The target was a carbonyl reductase from Obtectomera, possibly a single domain of the enzyme, with the sequence: MSRVALVTGSNKGIGYAIVKALCQKFDGIFYLTSRSEVLGKAAINKLNKLGLQPEYHQLDVTNRDSVIALRDHIASKHGGLDILINNAGYANSVVFSSYKEEEKVIDINYRGVLTMQELIYPMVRNNGRILNVSSNCGHLSNIRNKCWIDRLSKKD

The starting design was a 63-residue minibinder with the sequence: MKIVIEKIERDDRPVERITLYDDDGSVPLTIEQYPDTEGKPVYSVHPSKLNEGAVELLAELLR

This is the structural model for those sequences.
């Protein structure tokens, strides 16, 4: 059974760079995801031209039906998930527009985090890992695994 | 390249911070590992640059 990794919001920016850098170094299936299927498939085409073959699935973390569709896809095709890289950032993408619209944007992004925690986090297998990409998300993270750190430290 | 491991506290929780230093003193990657809850290790990662060392460290995190 192949291991499965997935990066949210990975059609551009640091999420795309992570897929580009790591998809061949990961022993398993590596997913690129995006809100826009058009932009996501464009990112896949760019990676294919470099000889890289990540998988694609649409994902809008703020849309519950989109998250359900991803859950169902991962469950039926792979049975679970081993690495989840949360890159669809809410803290770094908040855009002030108006009092009412700013409040709605913040609420939607927070609700997206809760939806992922409800529907996708249970799909992460035991001994799987959750990585949160953020400049300010340290307190949102839990749990550690020290064995790989010890190996890296001894290697240097 | 140099990897520095520190034990710190954030919000009264012990956190292990891993800082990767490049030869010029820059920091392409910082990882913070939080205490394990329910068997699923969670990390906060701060990639400022995905150079070869940062990619290798991230790849080891995914093993």
């Amino acid at each position: 059974m192949s291991r499965v990794a997935l990066v949210t919001g990975s059609n551009k920016g640091i999420g795309y760079a992570i897929v580009k850098a790591l998809c061949q170094k990961f022993d398993g299936i590596f997913y690129l995801t995006s809100r826009s299927e058009v932009l996501g498939k464009a990112a896949i085409n760019k990676l294919n031209k470099l000889g890289l073959q990540p998988e694609y699935h649409q994902l809008d973390v703020t849309n519950r039906d989109s998250v359900i569709a991803l859950r169902d896809h991962i469950a039926s095709k792979h049975g679970g998930l081993d690495i989840l890289i949360n890159n669809a950032g809410y803290a770094n993408s908040v855009v002030f527009s108006s009092y009412k619209e700013e409040e709605k944007v913040i609420d939607i992004n927070y609700r997206g985090v809760l939806t992922m925690q409800e529907l996708i986090y249970p799909m992460v297998r035991n001994n799987g890992r959750i990585l949160n990409v953020s400049s300010n998300c340290g307190h949102l993270s839990n749990i550690r695994n020290k064995c790989w750190i010890d190996r890296l430290s001894k290697k240097d | 390249m140099k990897i520095v491991i520190e034990k710190i506290e954030r919000d009264d929780r012990p956190v292990e911070r891993i800082t990767l230093y490049d030869d010029d003193g820059s920091v392409p990657l910082t990882i913070e590992q939080y205490p394990d809850t329910e068997g699923k290790p969670v990390y906060s990662v701060h990639p400022s640059k995905l150079n070869e060392g940062a990619v290798e460290l991230l790849a080891e995190l995914l093993r």

The site comprised a target strand around Arg129–Val133, a neighboring helix bearing Ala17, Ile18, Ala21, Leu22 and Lys25, and nearby residues including Arg3, Phe26 and Ile83. The binder's fourth strand paired with the target strand through backbone hydrogen bonds from Pro41, Tyr43 and Val45. The binder's helix laid Val55, Leu58, Ala59, Leu61 and Leu62 against the adjoining, largely nonpolar surface. All structures and binding outcomes came from computational prediction, and none was measured. Each round introduced binder mutations into the best design so far, termed the baseline, and was compared with it.

Round 1 tested V45I/L62I. Val45, in the pairing strand, lay against target Leu131 and Val133, while Leu62, in the helix, touched target Phe26, Phe30, Ile83 and Leu131. Computed binding went up, and the double mutant became the baseline. The binder shifted, with Ile45 keeping the valine's contacts and Ile62 now meeting target Leu22, Phe26 and Ile83. Binder His46 also gained a hydrogen bond to the backbone of target Ser135. The isoleucines may have fitted these nonpolar surfaces more closely, although their contributions could not be separated.

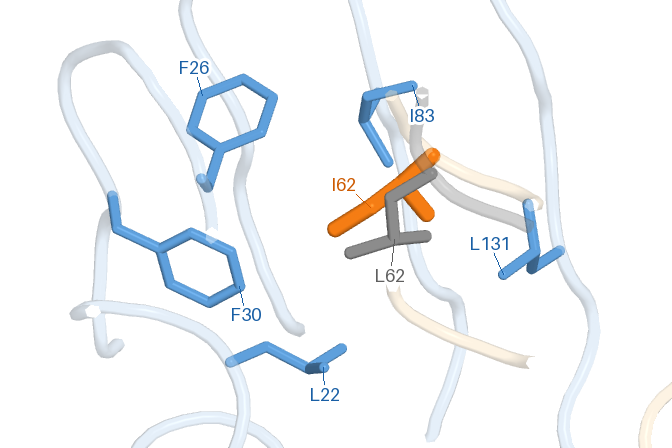
L62I is shown with target Leu22, Phe26, Phe30, Ile83 and Leu131, with the old side chain in gray, the new one in orange and target residues in blue. Only one of the repeated predictions is pictured each time, with dashes for its possible hydrogen bonds; the text goes by what most predictions agree on, which may be fewer bonds.

Round 2 introduced Y34E/I62K. Tyr34, in the third strand, had no consistent target contact, whereas Ile62 sat among target Leu22, Phe26 and Ile83. The pair was expected to hurt binding severely and was discarded. No reliable bound arrangement was predicted. Placing a charged lysine in a hydrophobic patch was a plausible cause, but losing Tyr34 could also have disturbed the binder's own sheet.

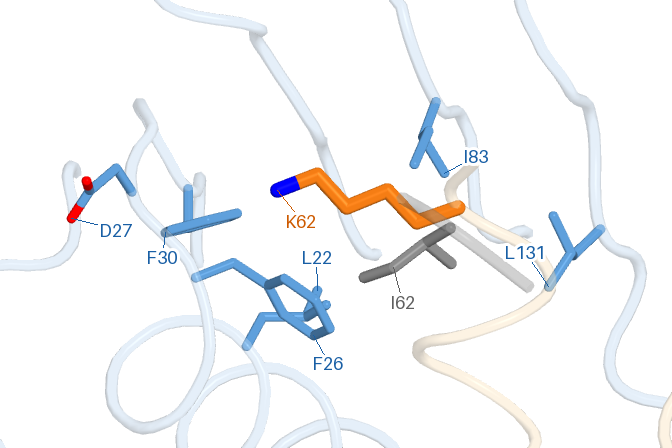
I62K is shown with target Leu22, Phe26, Asp27, Phe30, Ile83 and Leu131.

In round 3, I45M/E56M replaced the strand isoleucine that rested on target Leu131 and Val133 and a helix glutamate that formed a salt bridge with target Lys25. Computed binding went down, so the baseline stood. Met45 preserved the packing and backbone pairing, but Met56 made no lasting contact. The lost salt bridge or the greater flexibility of methionine in the strand may have contributed, though neither was tested alone.

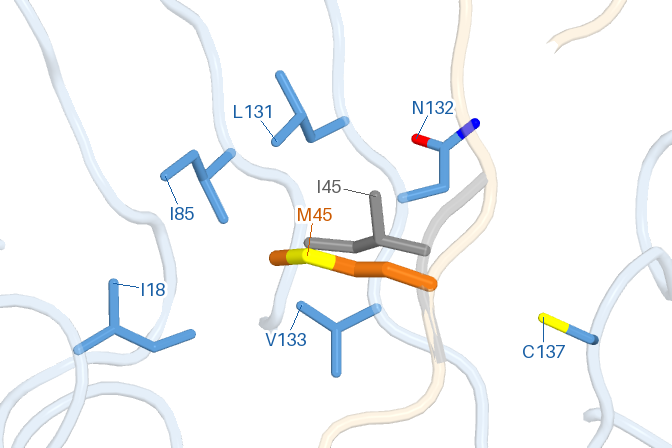
I45M is shown with target Ile18, Ile85, Leu131, Asn132, Val133 and Cys137.

Round 4 combined P41D/I62V. Pro41 made a backbone hydrogen bond with target Ile130, and Ile62 contacted target Leu22, Phe26 and Ile83. Predicted binding was essentially unchanged, and neither mutation was kept. In a shifted complex, Asp41 added a backbone bond to target Gly128 and a salt bridge to Arg129. The smaller Val62 no longer reached Phe26, and binder Lys40 and His46 lost hydrogen bonds to the target backbone, so gains and losses may have canceled.

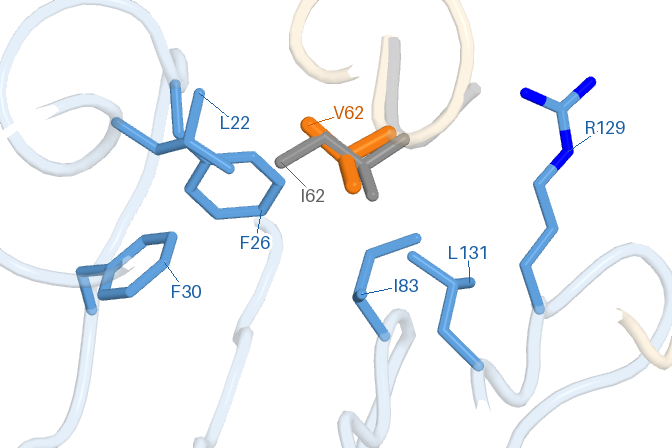
I62V is shown with target Leu22, Phe26, Phe30, Ile83, Arg129 and Leu131.

The mutations in round 5 were R10K/E56L. Arg10, in the first strand, had no regular partner on the target, and Glu56 paired with target Lys25. Computed binding held level, leaving the baseline in place. The binder moved, Lys10 hydrogen-bonded to the backbone of target Cys137, and Leu56 only grazed Lys25. The salt bridge thus appeared either dispensable or replaceable by a polar contact elsewhere.

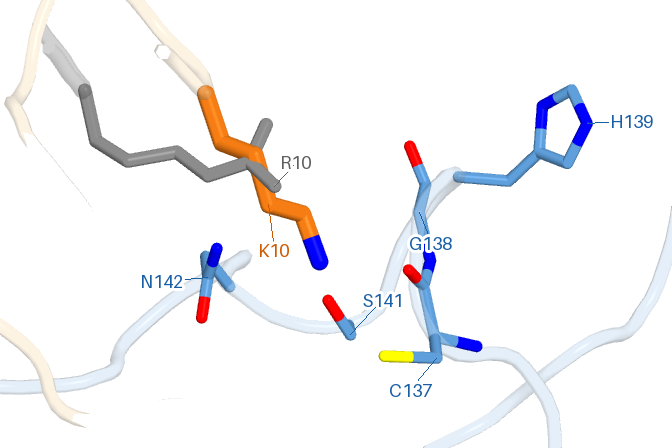
R10K is shown with target Cys137, Gly138, His139, Ser141 and Asn142.

Round 6 replaced the prolines at either end of the pairing strand with P41R/P47I. Pro41 was backbone-bonded to target Ile130, and Pro47 touched target Ile14 and Val133. This combination was expected to help binding and was carried forward as the new baseline. Arg41 added a backbone bond to target Gly128, while Ile47 packed against target Ile14 and Ile18. As the binder repositioned, its Gly39 bonded to target Asn127 and its Thr37 reached target Leu152, although the Glu56 salt bridge and the His46 hydrogen bond were lost.

Proline lacks a backbone NH, so replacing it at position 41 probably allowed the pairing to extend. Aspartate had made the same bond in round 4 without a net gain, however, and Arg41 lay close to the like charge of target Arg129. The benefit may therefore have depended on the nonpolar packing of Ile47 as well.

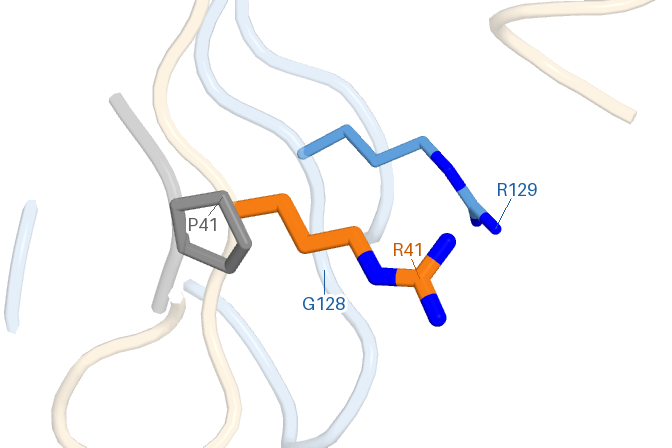
P41R is shown with target Gly128 and Arg129.

Round 7 examined Y43F/L50F. Tyr43 lay over target Arg129 and Leu131 in the paired strand, and Leu50, in the following loop, contacted target Ala17 and Ile18. Computed binding showed no clear change, and the pair was not adopted. Phe43 retained the tyrosine's contacts, and Phe50 spread further to target Ile14 and Ala21, while binder Ile62 lost a contact with target Leu131 that it had in the baseline. The helix surface seemed to accommodate a larger side chain without rewarding it.

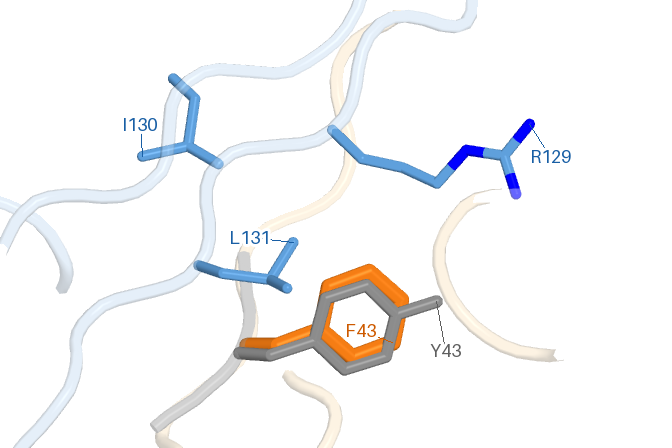
Y43F is shown with target Arg129, Ile130 and Leu131.

In round 8, Y43F/S48N paired the same mutation over target Arg129 and Leu131 with one at Ser48, a loop residue with no persistent target contact. No appreciable effect on binding was predicted, and the baseline was retained. Phe43 again preserved packing and pairing, and Asn48 remained unengaged. Together with round 7, this suggested that the tyrosine hydroxyl contributed little.

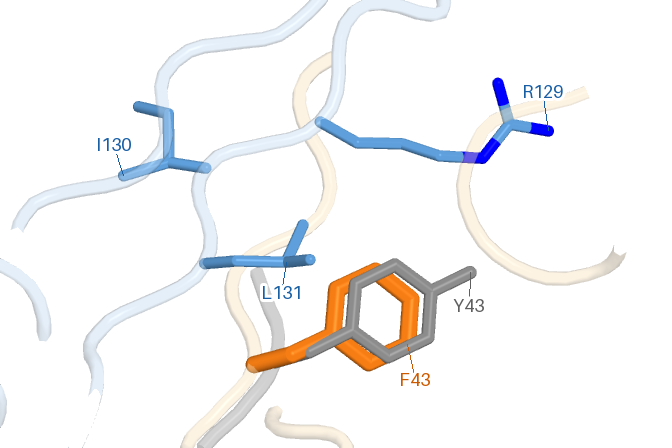
Y43F is shown beside target Arg129, Ile130 and Leu131.

Round 9 tested D12G/S44N. The loop residue Asp12 had no stable contact with the target, while Ser44, in the pairing strand, hydrogen-bonded to target Asn145. Computed binding stayed about where it was, and the mutations were set aside. Gly12 found no partner and Asn44 kept the bond to Asn145, suggesting that either small polar side chain could serve there.

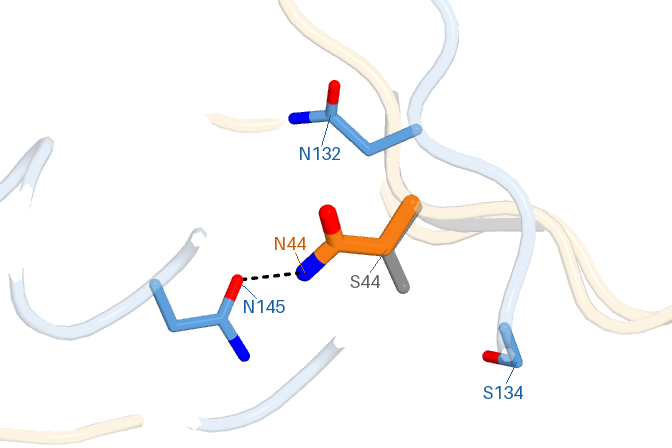
S44N is shown with target Asn132, Ser134 and Asn145.

Round 10 applied E38K/H46R to a loop glutamate that hydrogen-bonded to target Tyr121 and a strand histidine that rested on target Ser134. The pair was expected neither to help nor to hurt and was not kept. Lys38 lost the hydrogen bond, Arg46 scarcely reached Ser134, and binder Thr37 came away from target Leu152. These contacts were probably peripheral, although a new backbone bond from binder Arg63 to target Arg129 may have compensated.

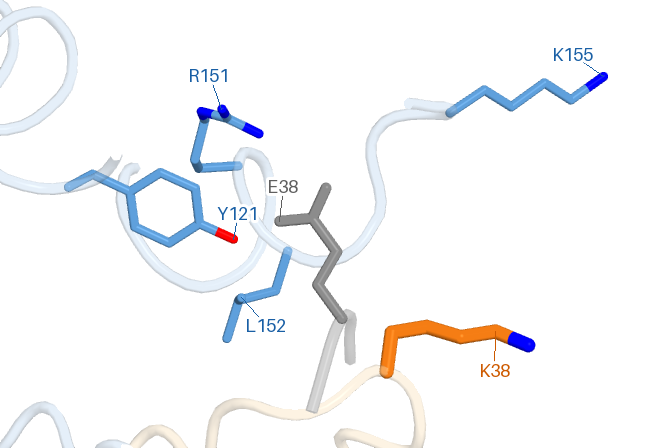
E38K is shown with target Tyr121, Arg151, Leu152 and Lys155.

Round 11 introduced D11G/V55N. Asp11 lay in a loop without steady target contact, and the helix residue Val55 touched target Ala21 and Lys25. Predicted binding remained similar, so the baseline did not change. Gly11 stayed unengaged, and Asn55 kept only the Ala21 contact. Tolerance of a polar residue suggested that position 55 was partly exposed to solvent.

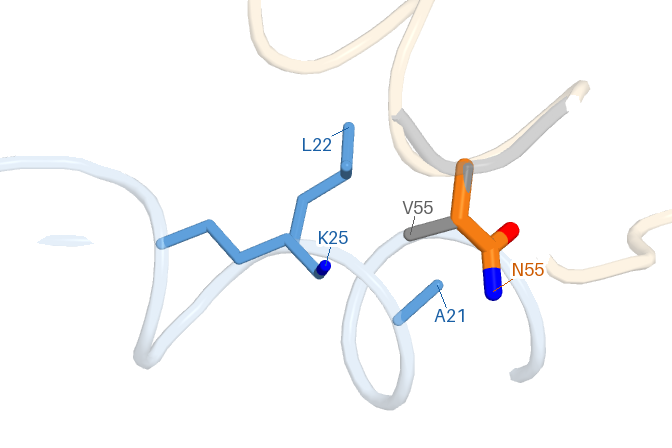
V55N is shown with target Ala21, Leu22 and Lys25.

In round 12, L58V/R63W altered the helix leucine that packed against target Leu22 and the terminal arginine, whose backbone bonded to target Arg3. Computed binding fell sharply, and the variant was rejected. Val58 left Leu22 and only brushed target Leu131, while Trp63 spread across target Arg3, Phe26, Gly28, Phe30 and Ile83. Binder Ile47 and Leu50 lost contact with target Ile18 and Ala17, respectively. The shorter valine, the bulky tryptophan or both may have reseated the helix unfavorably despite the added contacts.

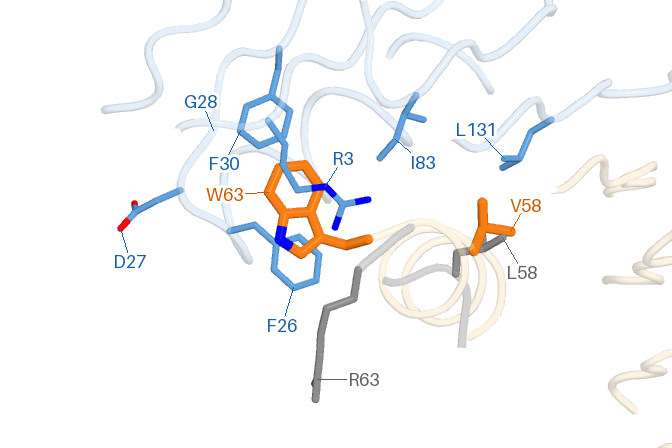
L58V/R63W is shown with target Arg3, Phe26, Asp27, Gly28, Phe30, Ile83 and Leu131.

Round 13 placed L58E/R63L at the same positions, where the baseline contacted target Leu22 and Arg3. A large drop in binding was predicted, and the baseline stood. The modelling yielded no trustworthy complex. A carboxylate against Leu22 would be costly to bury, and both rounds were consistent with a need for leucine-like bulk at position 58. Both also removed Arg63, however, so its role remained unresolved.

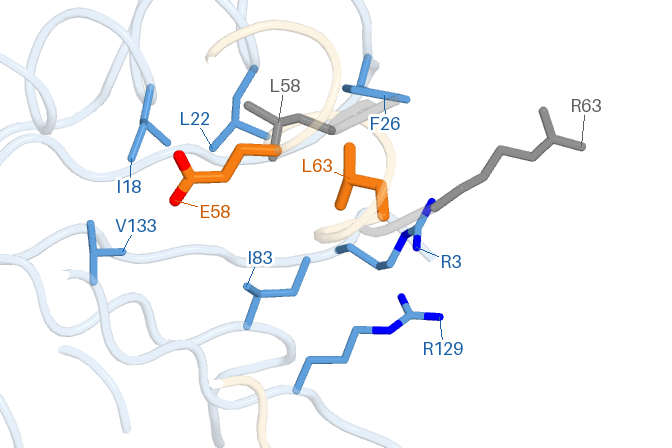
L58E/R63L is shown with target Arg3, Ile18, Leu22, Phe26, Ile83, Arg129 and Val133.

Round 14 made T37I/K40V in the loop preceding the pairing strand. Thr37 touched target Leu152, and Lys40 both packed against target Tyr121 and Val124 and hydrogen-bonded to their backbones. Computed binding barely moved, and the pair was not retained. Ile37 contacted target Trp148, Arg151 and Leu152, and Val40 contacted target Val124 and Ile130. The added nonpolar packing may have offset the lost hydrogen bonds.

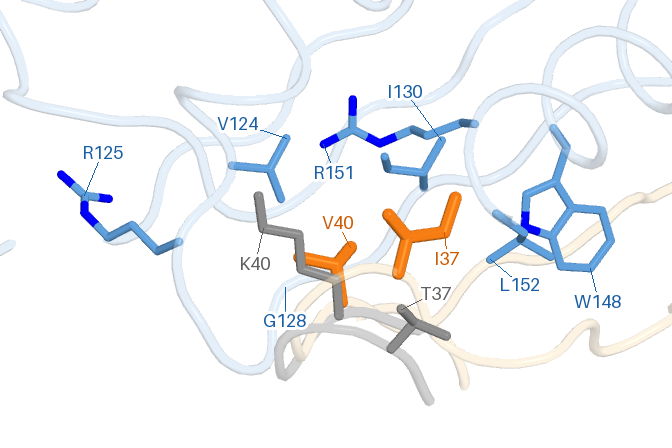
T37I/K40V is shown with target Val124, Arg125, Gly128, Ile130, Trp148, Arg151 and Leu152.

Round 15 assessed H46Q/L50I, changing the residues that lay on target Ser134 and on target Ala17 and Ile18, respectively. The expected effect on binding was negligible, and the baseline was kept. Gln46 and Ile50 reproduced those contacts, probably because each resembled its predecessor in size and polarity.

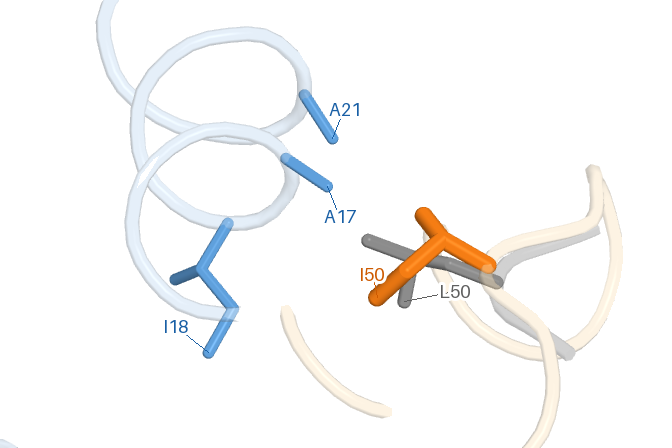
L50I is shown with target Ala17, Ile18 and Ala21.

In round 16, I45M/L61E replaced the strand residue on target Leu131 and Val133 and a helix leucine that also touched Leu131. Computed binding was comparable to the baseline, and neither mutation was adopted. Met45 maintained its packing, whereas Glu61 lost the Leu131 contact but kept a backbone bond to target Arg129. Position 61 seemed exposed enough to accept a charge. Methionine was tolerated here, so the decline in round 3 could not be attributed simply to I45M.

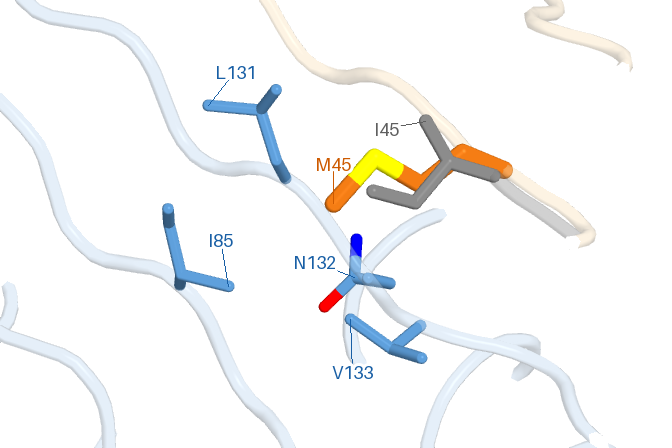
I45M is shown with target Ile85, Leu131, Asn132 and Val133.

Round 17 tested T37V/I45L, at the loop contact with target Leu152 and the strand contact with target Leu131 and Val133. Predicted binding neither rose nor fell appreciably, and the baseline remained. Val37 additionally reached target Trp148, and Leu45 preserved the isoleucine's contacts. Position 45 appeared to accept several aliphatic shapes while the backbone pairing held.

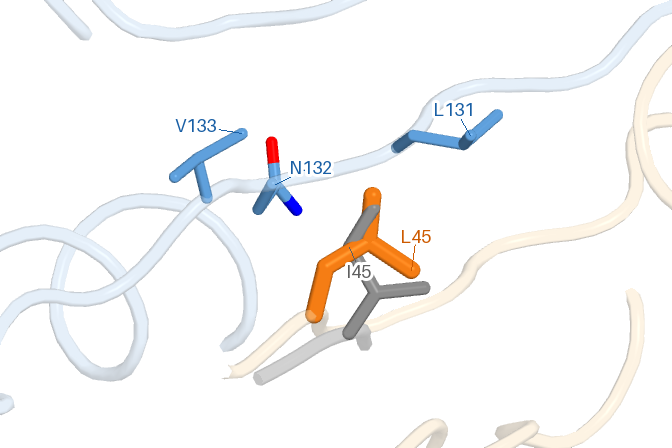
I45L is shown with target Leu131, Asn132 and Val133.

Round 18 combined R13M/K40D. Arg13, in the second strand, formed a salt bridge with target Asp150 and a hydrogen bond with Ser153, while Lys40 engaged target Tyr121 and Val124. Computed binding went down, and the pair was discarded. Neither new residue held a target contact, and the binder shifted, losing the backbone bonds from Gly39 to target Asn127 and from Arg41 to target Gly128. Unlike valine in round 14, aspartate offered no replacement packing, which may have loosened the loop, although losing the Arg13 contacts could also explain the decline.

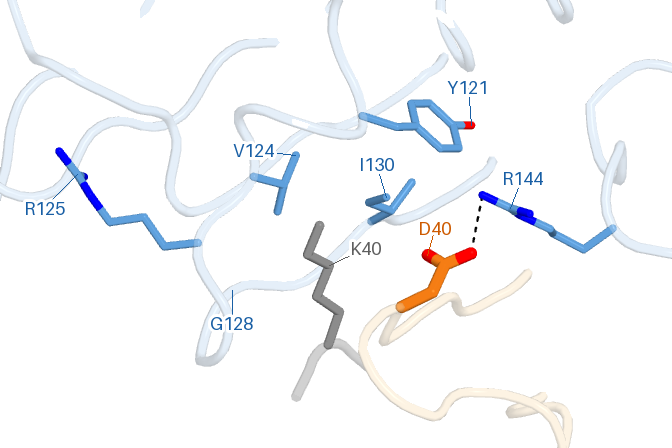
K40D is shown with target Tyr121, Val124, Arg125, Gly128, Ile130 and Arg144.

The best design overall was that of round 6, carrying P41R/V45I/P47I/L62I. It had a confidently modelled interface and was predicted to bind far better than the starting design. Its sequence was: MKIVIEKIERDDRPVERITLYDDDGSVPLTIEQYPDTEGKRVYSIHISKLNEGAVELLAELIR

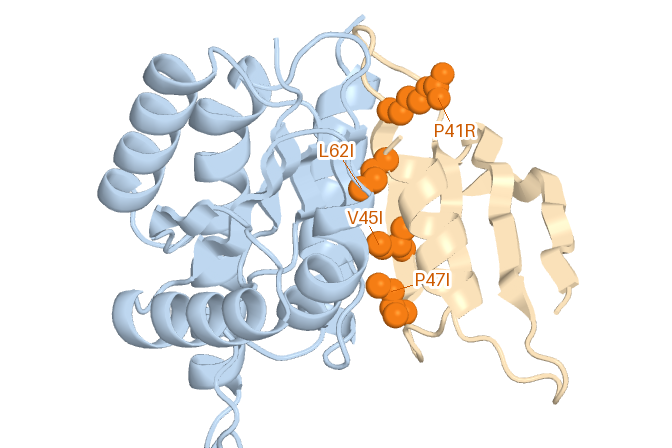
The final complex is shown with the target in pale blue, the binder in pale orange and side chains that differ from the start as orange spheres.

Overall, the predictions favored a binder that paired its strand with target Gly128–Ser134 through the backbones of positions 41, 43 and 45 and covered the adjacent hydrophobic surface. The preferred pattern combined a residue with a free backbone NH at 41, an aromatic ring at 43, an aliphatic side chain at 45 and isoleucine at 47 against target Ile14 and Ile18. It continued with a hydrophobic residue at 50, leucine at 58 against target Leu22, and isoleucine at 62 against target Leu22, Phe26 and Ile83. At the margins, the best design held Arg13 near target Asp150 and Lys40 beside target Tyr121 and Val124, while positions 38, 46, 55 and 61 tolerated changes in chemistry.

Because mutations were tested in pairs, the individual liabilities remained inferences. The predictions argued against charge at 58 or 62, against shortening Leu58 while placing a bulky hydrophobic residue at 63, and against removing the contacts of Arg13 and Lys40 together. Extra contacts alone did not reliably raise computed binding.